# Editing a helical minibinder against a Crp/Fnr family regulator

The surface this binder covered was mostly helical, a run of aromatic and aliphatic side chains edged with charges and flanked by a few strands. It belonged to a Crp/Fnr family transcriptional regulator from Flavobacteriales, possibly a single domain of the protein. All structures and binding outcomes here were predicted from modelled interfaces, not measured.

Target sequence: MYSLQEIIHHYYPISEQSFNKIEALVMKVEMPKKTIVFDPKQYEPKFYFIAKGSARVYVVDDEGNEVSYILFLEKDYLLSFDGYLHQKPSYEYIELLEDSVLYELNTEDLKYLYETDLELANFGRVLADKFAYYTESRFIDRLSLSATARYIKLIETYPEILQRIPLKYIASYLGITQVSLSRIRAKI

Starting binder, 66 residues: MTEAERLRELFAELRAVPLDAAFRLELYRLMVEYLAAGGNEARARRAFERIERYVRAYLERKRRER

The binder's first and third helices met the target around Phe139, while its second stretched from target Leu85 and His86, past Tyr69, to Arg142. Each round made one edit to the template, the best design up to that point.

## Round 1: Arg29→Glu

Grafting Arg29→Glu onto the template left its predicted grip essentially unchanged. The arginine, in helix 2, had only grazed target Asp82 and Tyr91. Glutamate put a negative charge near Asp82, which should be unfavorable, but the position seemed too loosely engaged for that to matter. The edit was not kept.

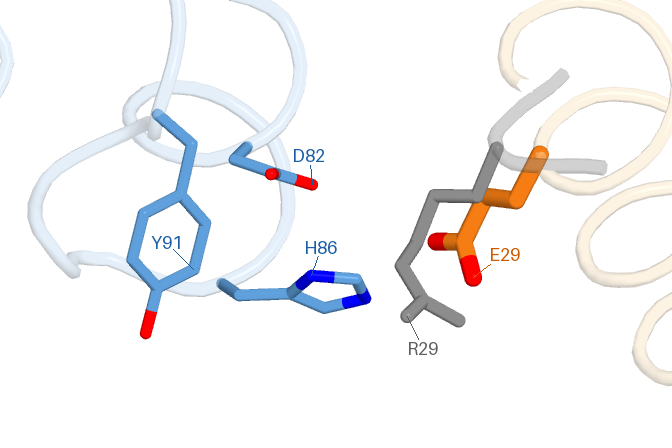
Arg29→Glu beside target Asp82, His86 and Tyr91, with the old side chain gray, the new one orange and target residues blue. These views use one predicted model apiece and draw its polar contacts as dashes; some don't hold up in repeat predictions, and the text doesn't count them.

## Round 2: Leu25→Glu

The Leu25→Glu variant's computed affinity stayed about level. This helix 2 leucine had rested against target Leu85 and His86, and glutamate kept only His86. Elsewhere, binder Leu7 reached target Leu143 and binder Arg43 formed a salt bridge with target Asp62, perhaps offsetting the lost hydrophobic contact. The template kept its leucine.

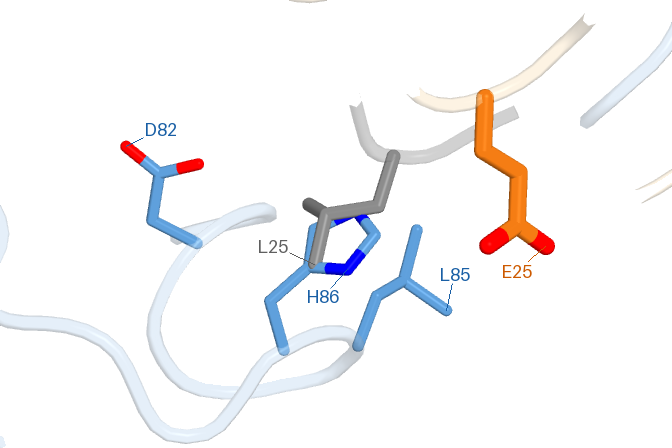
Leu25→Glu with target Asp82, Leu85 and His86.

## Round 3: Arg43→His

Once Arg43→His was introduced, the modelled interaction persisted much as before. In helix 3, arginine had brushed target Asp61, and histidine merely brushed Asp62. Neither held this acidic edge firmly, which probably explained the indifference. The starting design remained the template.

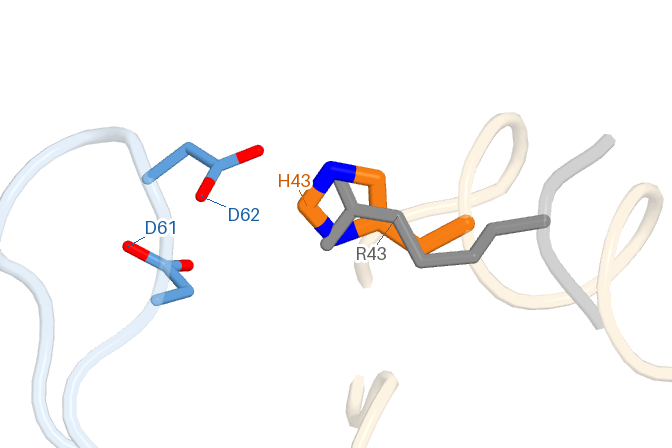
Arg43→His near target Asp61 and Asp62.

## Round 4: Leu7→Met

The predicted grip of the Leu7→Met variant tightened greatly. From helix 1, leucine had contacted target Phe139, whereas methionine spanned both Phe139 and Leu143. Its longer, flexible side chain plausibly fitted this hydrophobic patch better.

Helix 2 adjusted too. Binder Tyr28 gained target Thr135, binder Met31 gained Phe139, and binder Leu35 traded Tyr69 for Arg142, while the backbone hydrogen bond from binder Gly38 to Arg142 disappeared. The benefit may therefore have been spread across the interface. This variant became the template.

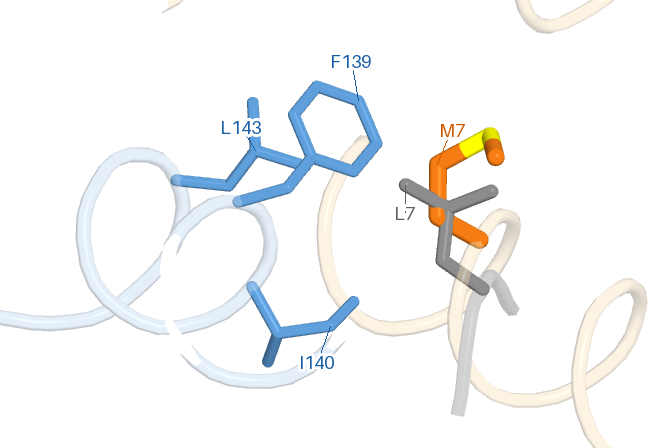
Leu7→Met with target Phe139, Ile140 and Leu143.

## Round 5: Glu3→Phe

Glu3→Phe was predicted to be strongly destabilizing for binding. The glutamate, early in helix 1, had lain just within reach of target Leu143, and phenylalanine found no steady partner. Farther away, binder Tyr28 lost its hydrogen bond to target Glu92 and binder Arg29 left Tyr91, although binder Leu35 and Ala36 gained Tyr69. An unpartnered ring may have unsettled the pose, but the local contacts did not explain so large a drop. The edit was discarded.

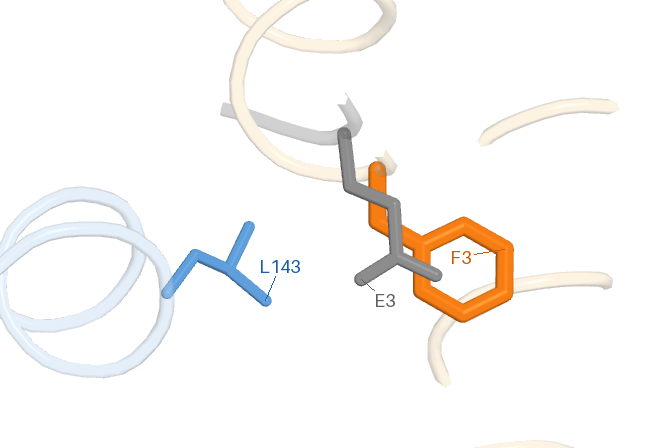
Glu3→Phe near target Leu143.

## Round 6: Leu35→Gln

Placing Leu35→Gln on the template made little difference to its predicted hold. Late in helix 2, leucine had lain against target Arg138 and Arg142, with a backbone hydrogen bond to the latter. Glutamine leaned on Tyr69 instead and still hydrogen-bonded to Arg142. Binder Tyr28 also engaged Tyr69, while binder Tyr34 lost Leu143. This partly polar site apparently accepted either chemistry, and leucine stayed.

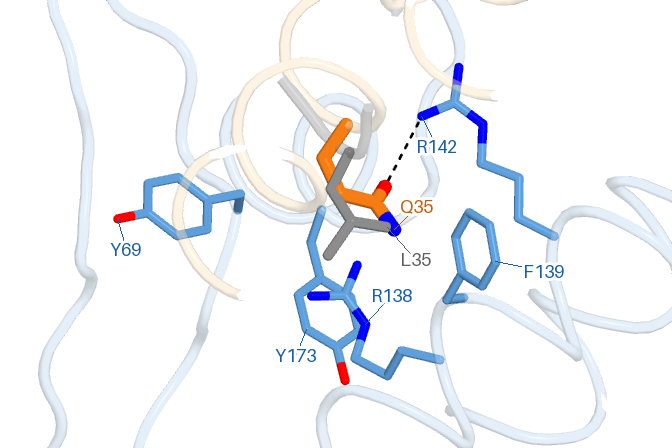
Leu35→Gln among target Tyr69, Arg138, Phe139, Arg142 and Tyr173.

## Round 7: Met31→Arg

The Met31→Arg variant's computed affinity decreased. Methionine, midway along helix 2, had sat against target Thr135, Glu136 and Phe139. Arginine kept Glu136 and Phe139 and hydrogen-bonded to Thr135 and the backbone of Ala132, but made no salt bridge. Those bonds probably failed to repay the cost of confining a charge beside Phe139. Amid other shifts, the hydrogen bond from binder Tyr28 to target Glu92 was also lost. The template stood.

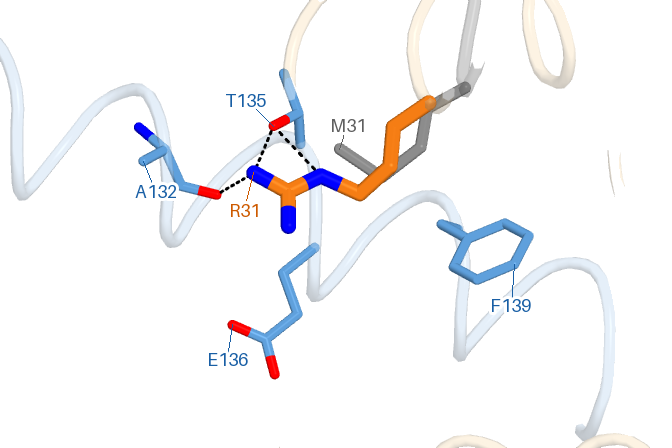
Met31→Arg with target Ala132, Thr135, Glu136 and Phe139.

## Round 8: Ala36→Arg

With Ala36→Arg in place, the modelled interaction remained about as strong. Alanine, near the end of helix 2, had touched target Val67. Arginine reached Val59 and Tyr69, hydrogen-bonded to Tyr69 and formed a salt bridge with Glu92. However, binder Arg24 lost its salt bridge to target Asp129, binder Leu25 left Leu85 and binder Arg8 left Ile140. Gains at one end seemed to be paid for elsewhere, and the edit was not retained.

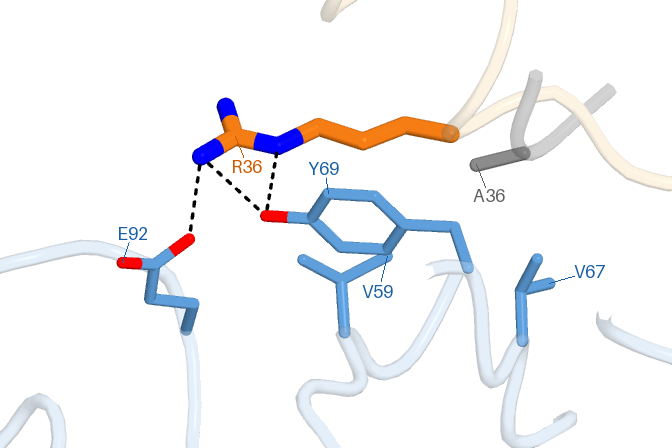
Ala36→Arg with target Val59, Val67, Tyr69 and Glu92.

## Round 9: Arg29→Asp

The expected grip of the Arg29→Asp variant neither tightened nor loosened appreciably. In this template, arginine formed a salt bridge with target Asp82 and lay against Tyr91. Aspartate gave up both and brought a like charge near Asp82, while binder Met7 gained Ile140 and binder Leu25 gained Asp82. With both acids tolerated, position 29 appeared to contribute little, perhaps because water screened its charge. Arginine stayed.

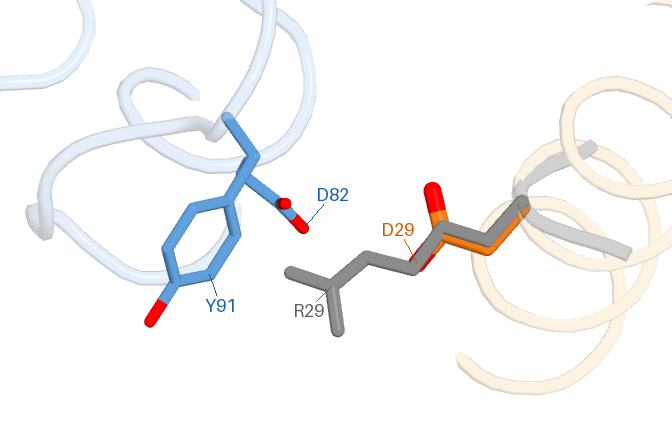
Arg29→Asp beside target Asp82 and Tyr91.

## Round 10: Ile51→Thr

Ile51→Thr came out as stabilizing for predicted binding. Both residues touched target Phe139 from helix 3, and no other contact changed, so the contacts did not explain the gain. Threonine retains isoleucine's β-branch with less bulk and may have eased crowding around the ring. The edit joined Met7 in the template.

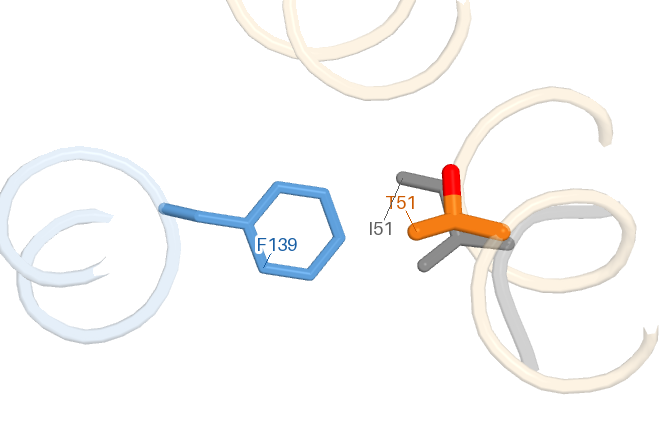
Ile51→Thr against target Phe139.

## Round 11: Met31→Leu

Grafting Met31→Leu onto the new template left its predicted grip about the same. Leucine met target Thr135, Glu136 and Phe139 just as methionine had, and binder Leu25 picked up Asp82. It appeared to be an adequate nonpolar substitute with no better fit, and was not adopted.

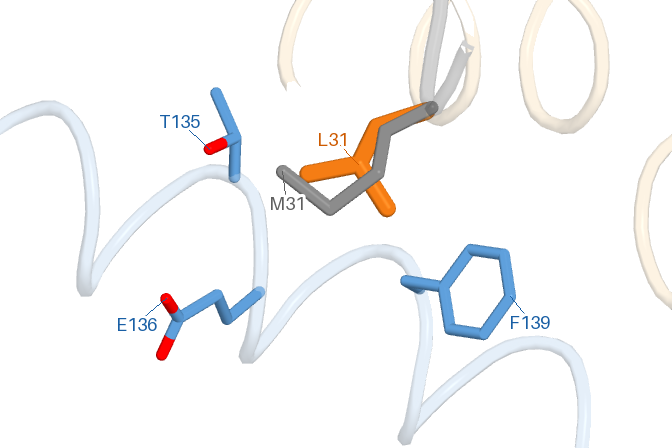
Met31→Leu with target Thr135, Glu136 and Phe139.

## Round 12: Val32→Ile

The Val32→Ile variant's computed affinity was maintained. Both side chains nestled against target Tyr69 and Tyr91 from helix 2. The extra carbon found no new partner, suggesting that valine already supplied what these rings needed. The template was unchanged.

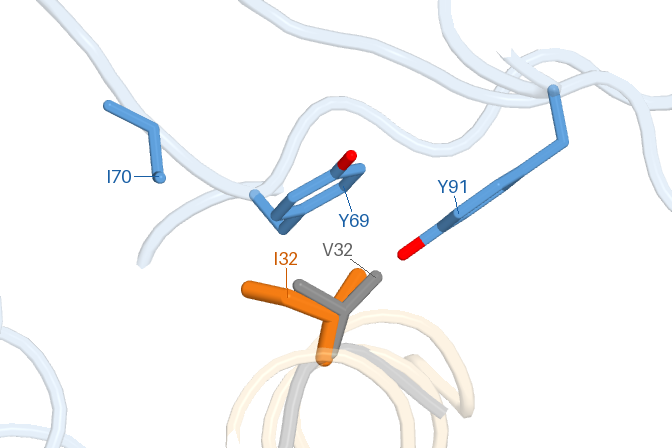
Val32→Ile with target Tyr69, Ile70 and Tyr91.

## Round 13: Met31→Ile

Once Met31→Ile was introduced, the modelled interaction strengthened. The target partners were still Thr135, Glu136 and Phe139, so their identity could not account for it. Since arginine had hurt and leucine had been neutral, shape probably mattered as well as hydrophobicity, with the compact β-branched side chain sitting more snugly against the target helix. Ile31 was carried forward with Met7 and Thr51.

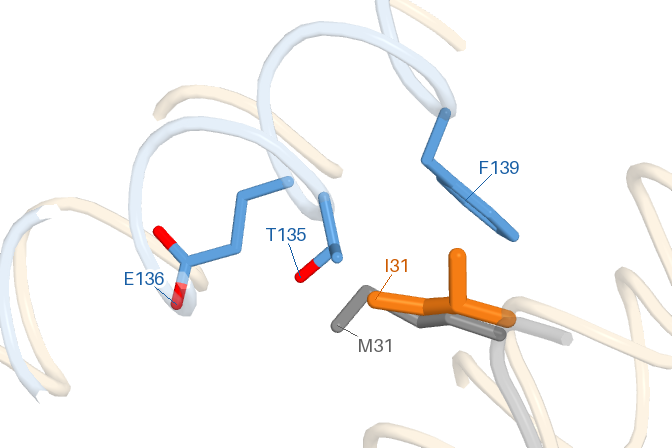
Met31→Ile with target Thr135, Glu136 and Phe139.

## Round 14: Met7→Ser

The predicted grip of the Met7→Ser variant loosened. Methionine had covered target Phe139 and Leu143, while serine only skimmed those residues and Ile140. Together with the earlier leucine comparison, this suggested that the patch rewarded nonpolar reach. Methionine was retained.

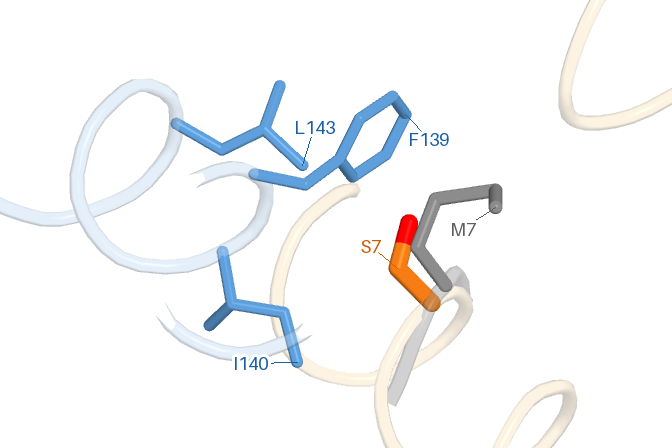
Met7→Ser with target Phe139, Ile140 and Leu143.

## Round 15: Ala4→Gln

Ala4→Gln was computed to be destabilizing for binding. Glutamine, in helix 1, still touched target Ser144 as alanine had, but binder Arg8, one turn along, lost its hydrogen bond to that serine. The bulkier side chain probably crowded it out, and the edit was dropped.

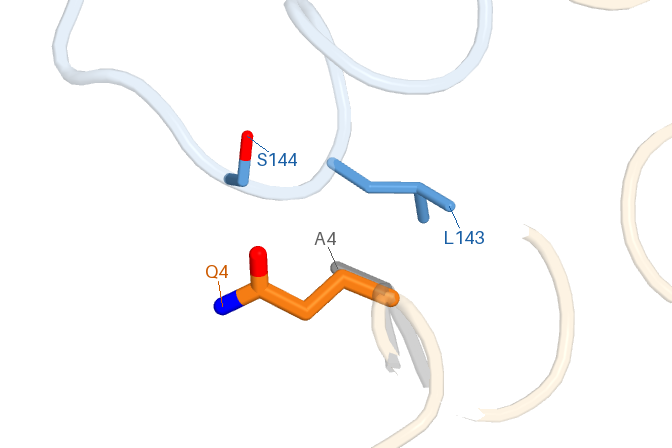
Ala4→Gln beside target Leu143 and Ser144.

## The final design

The best design carried Leu7→Met/Met31→Ile/Ile51→Thr. It had a confidently modelled interface and was predicted to bind far better than the start.

Final sequence: MTEAERMRELFAELRAVPLDAAFRLELYRLIVEYLAAGGNEARARRAFERTERYVRAYLERKRRER

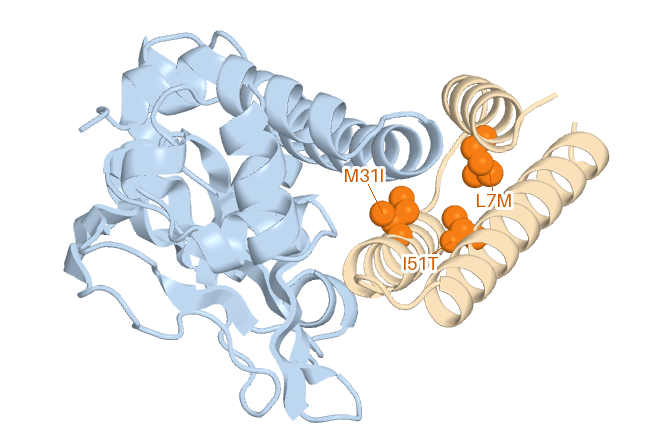
The final complex, with the target pale blue, the binder pale orange and side chains that differ from the start shown as orange spheres.

## What this target wants from a binder

The predictions favored a well-fitted, largely nonpolar collar around target Phe139, which all the retained edits touched. On the binder, that meant a long, flexible methionine at 7 extending to target Leu143, a β-branched isoleucine at 31 and a smaller threonine at 51. Binder Phe11, Tyr34 and Phe48 completed the collar, though they were never varied.

Polar anchors, also unedited, lay around it: binder Arg8 to target Ser144, Arg15 to Glu136, Arg24 to Asp129 and Tyr28 to Glu92. Binder positions 25, 29, 32, 35, 36 and 43 tolerated the substitutions tried without predicted benefit, even when new hydrogen bonds or salt bridges formed.

The models favored keeping binder position 4 small and avoiding phenylalanine at 3, a short polar side chain at 7 and arginine at 31.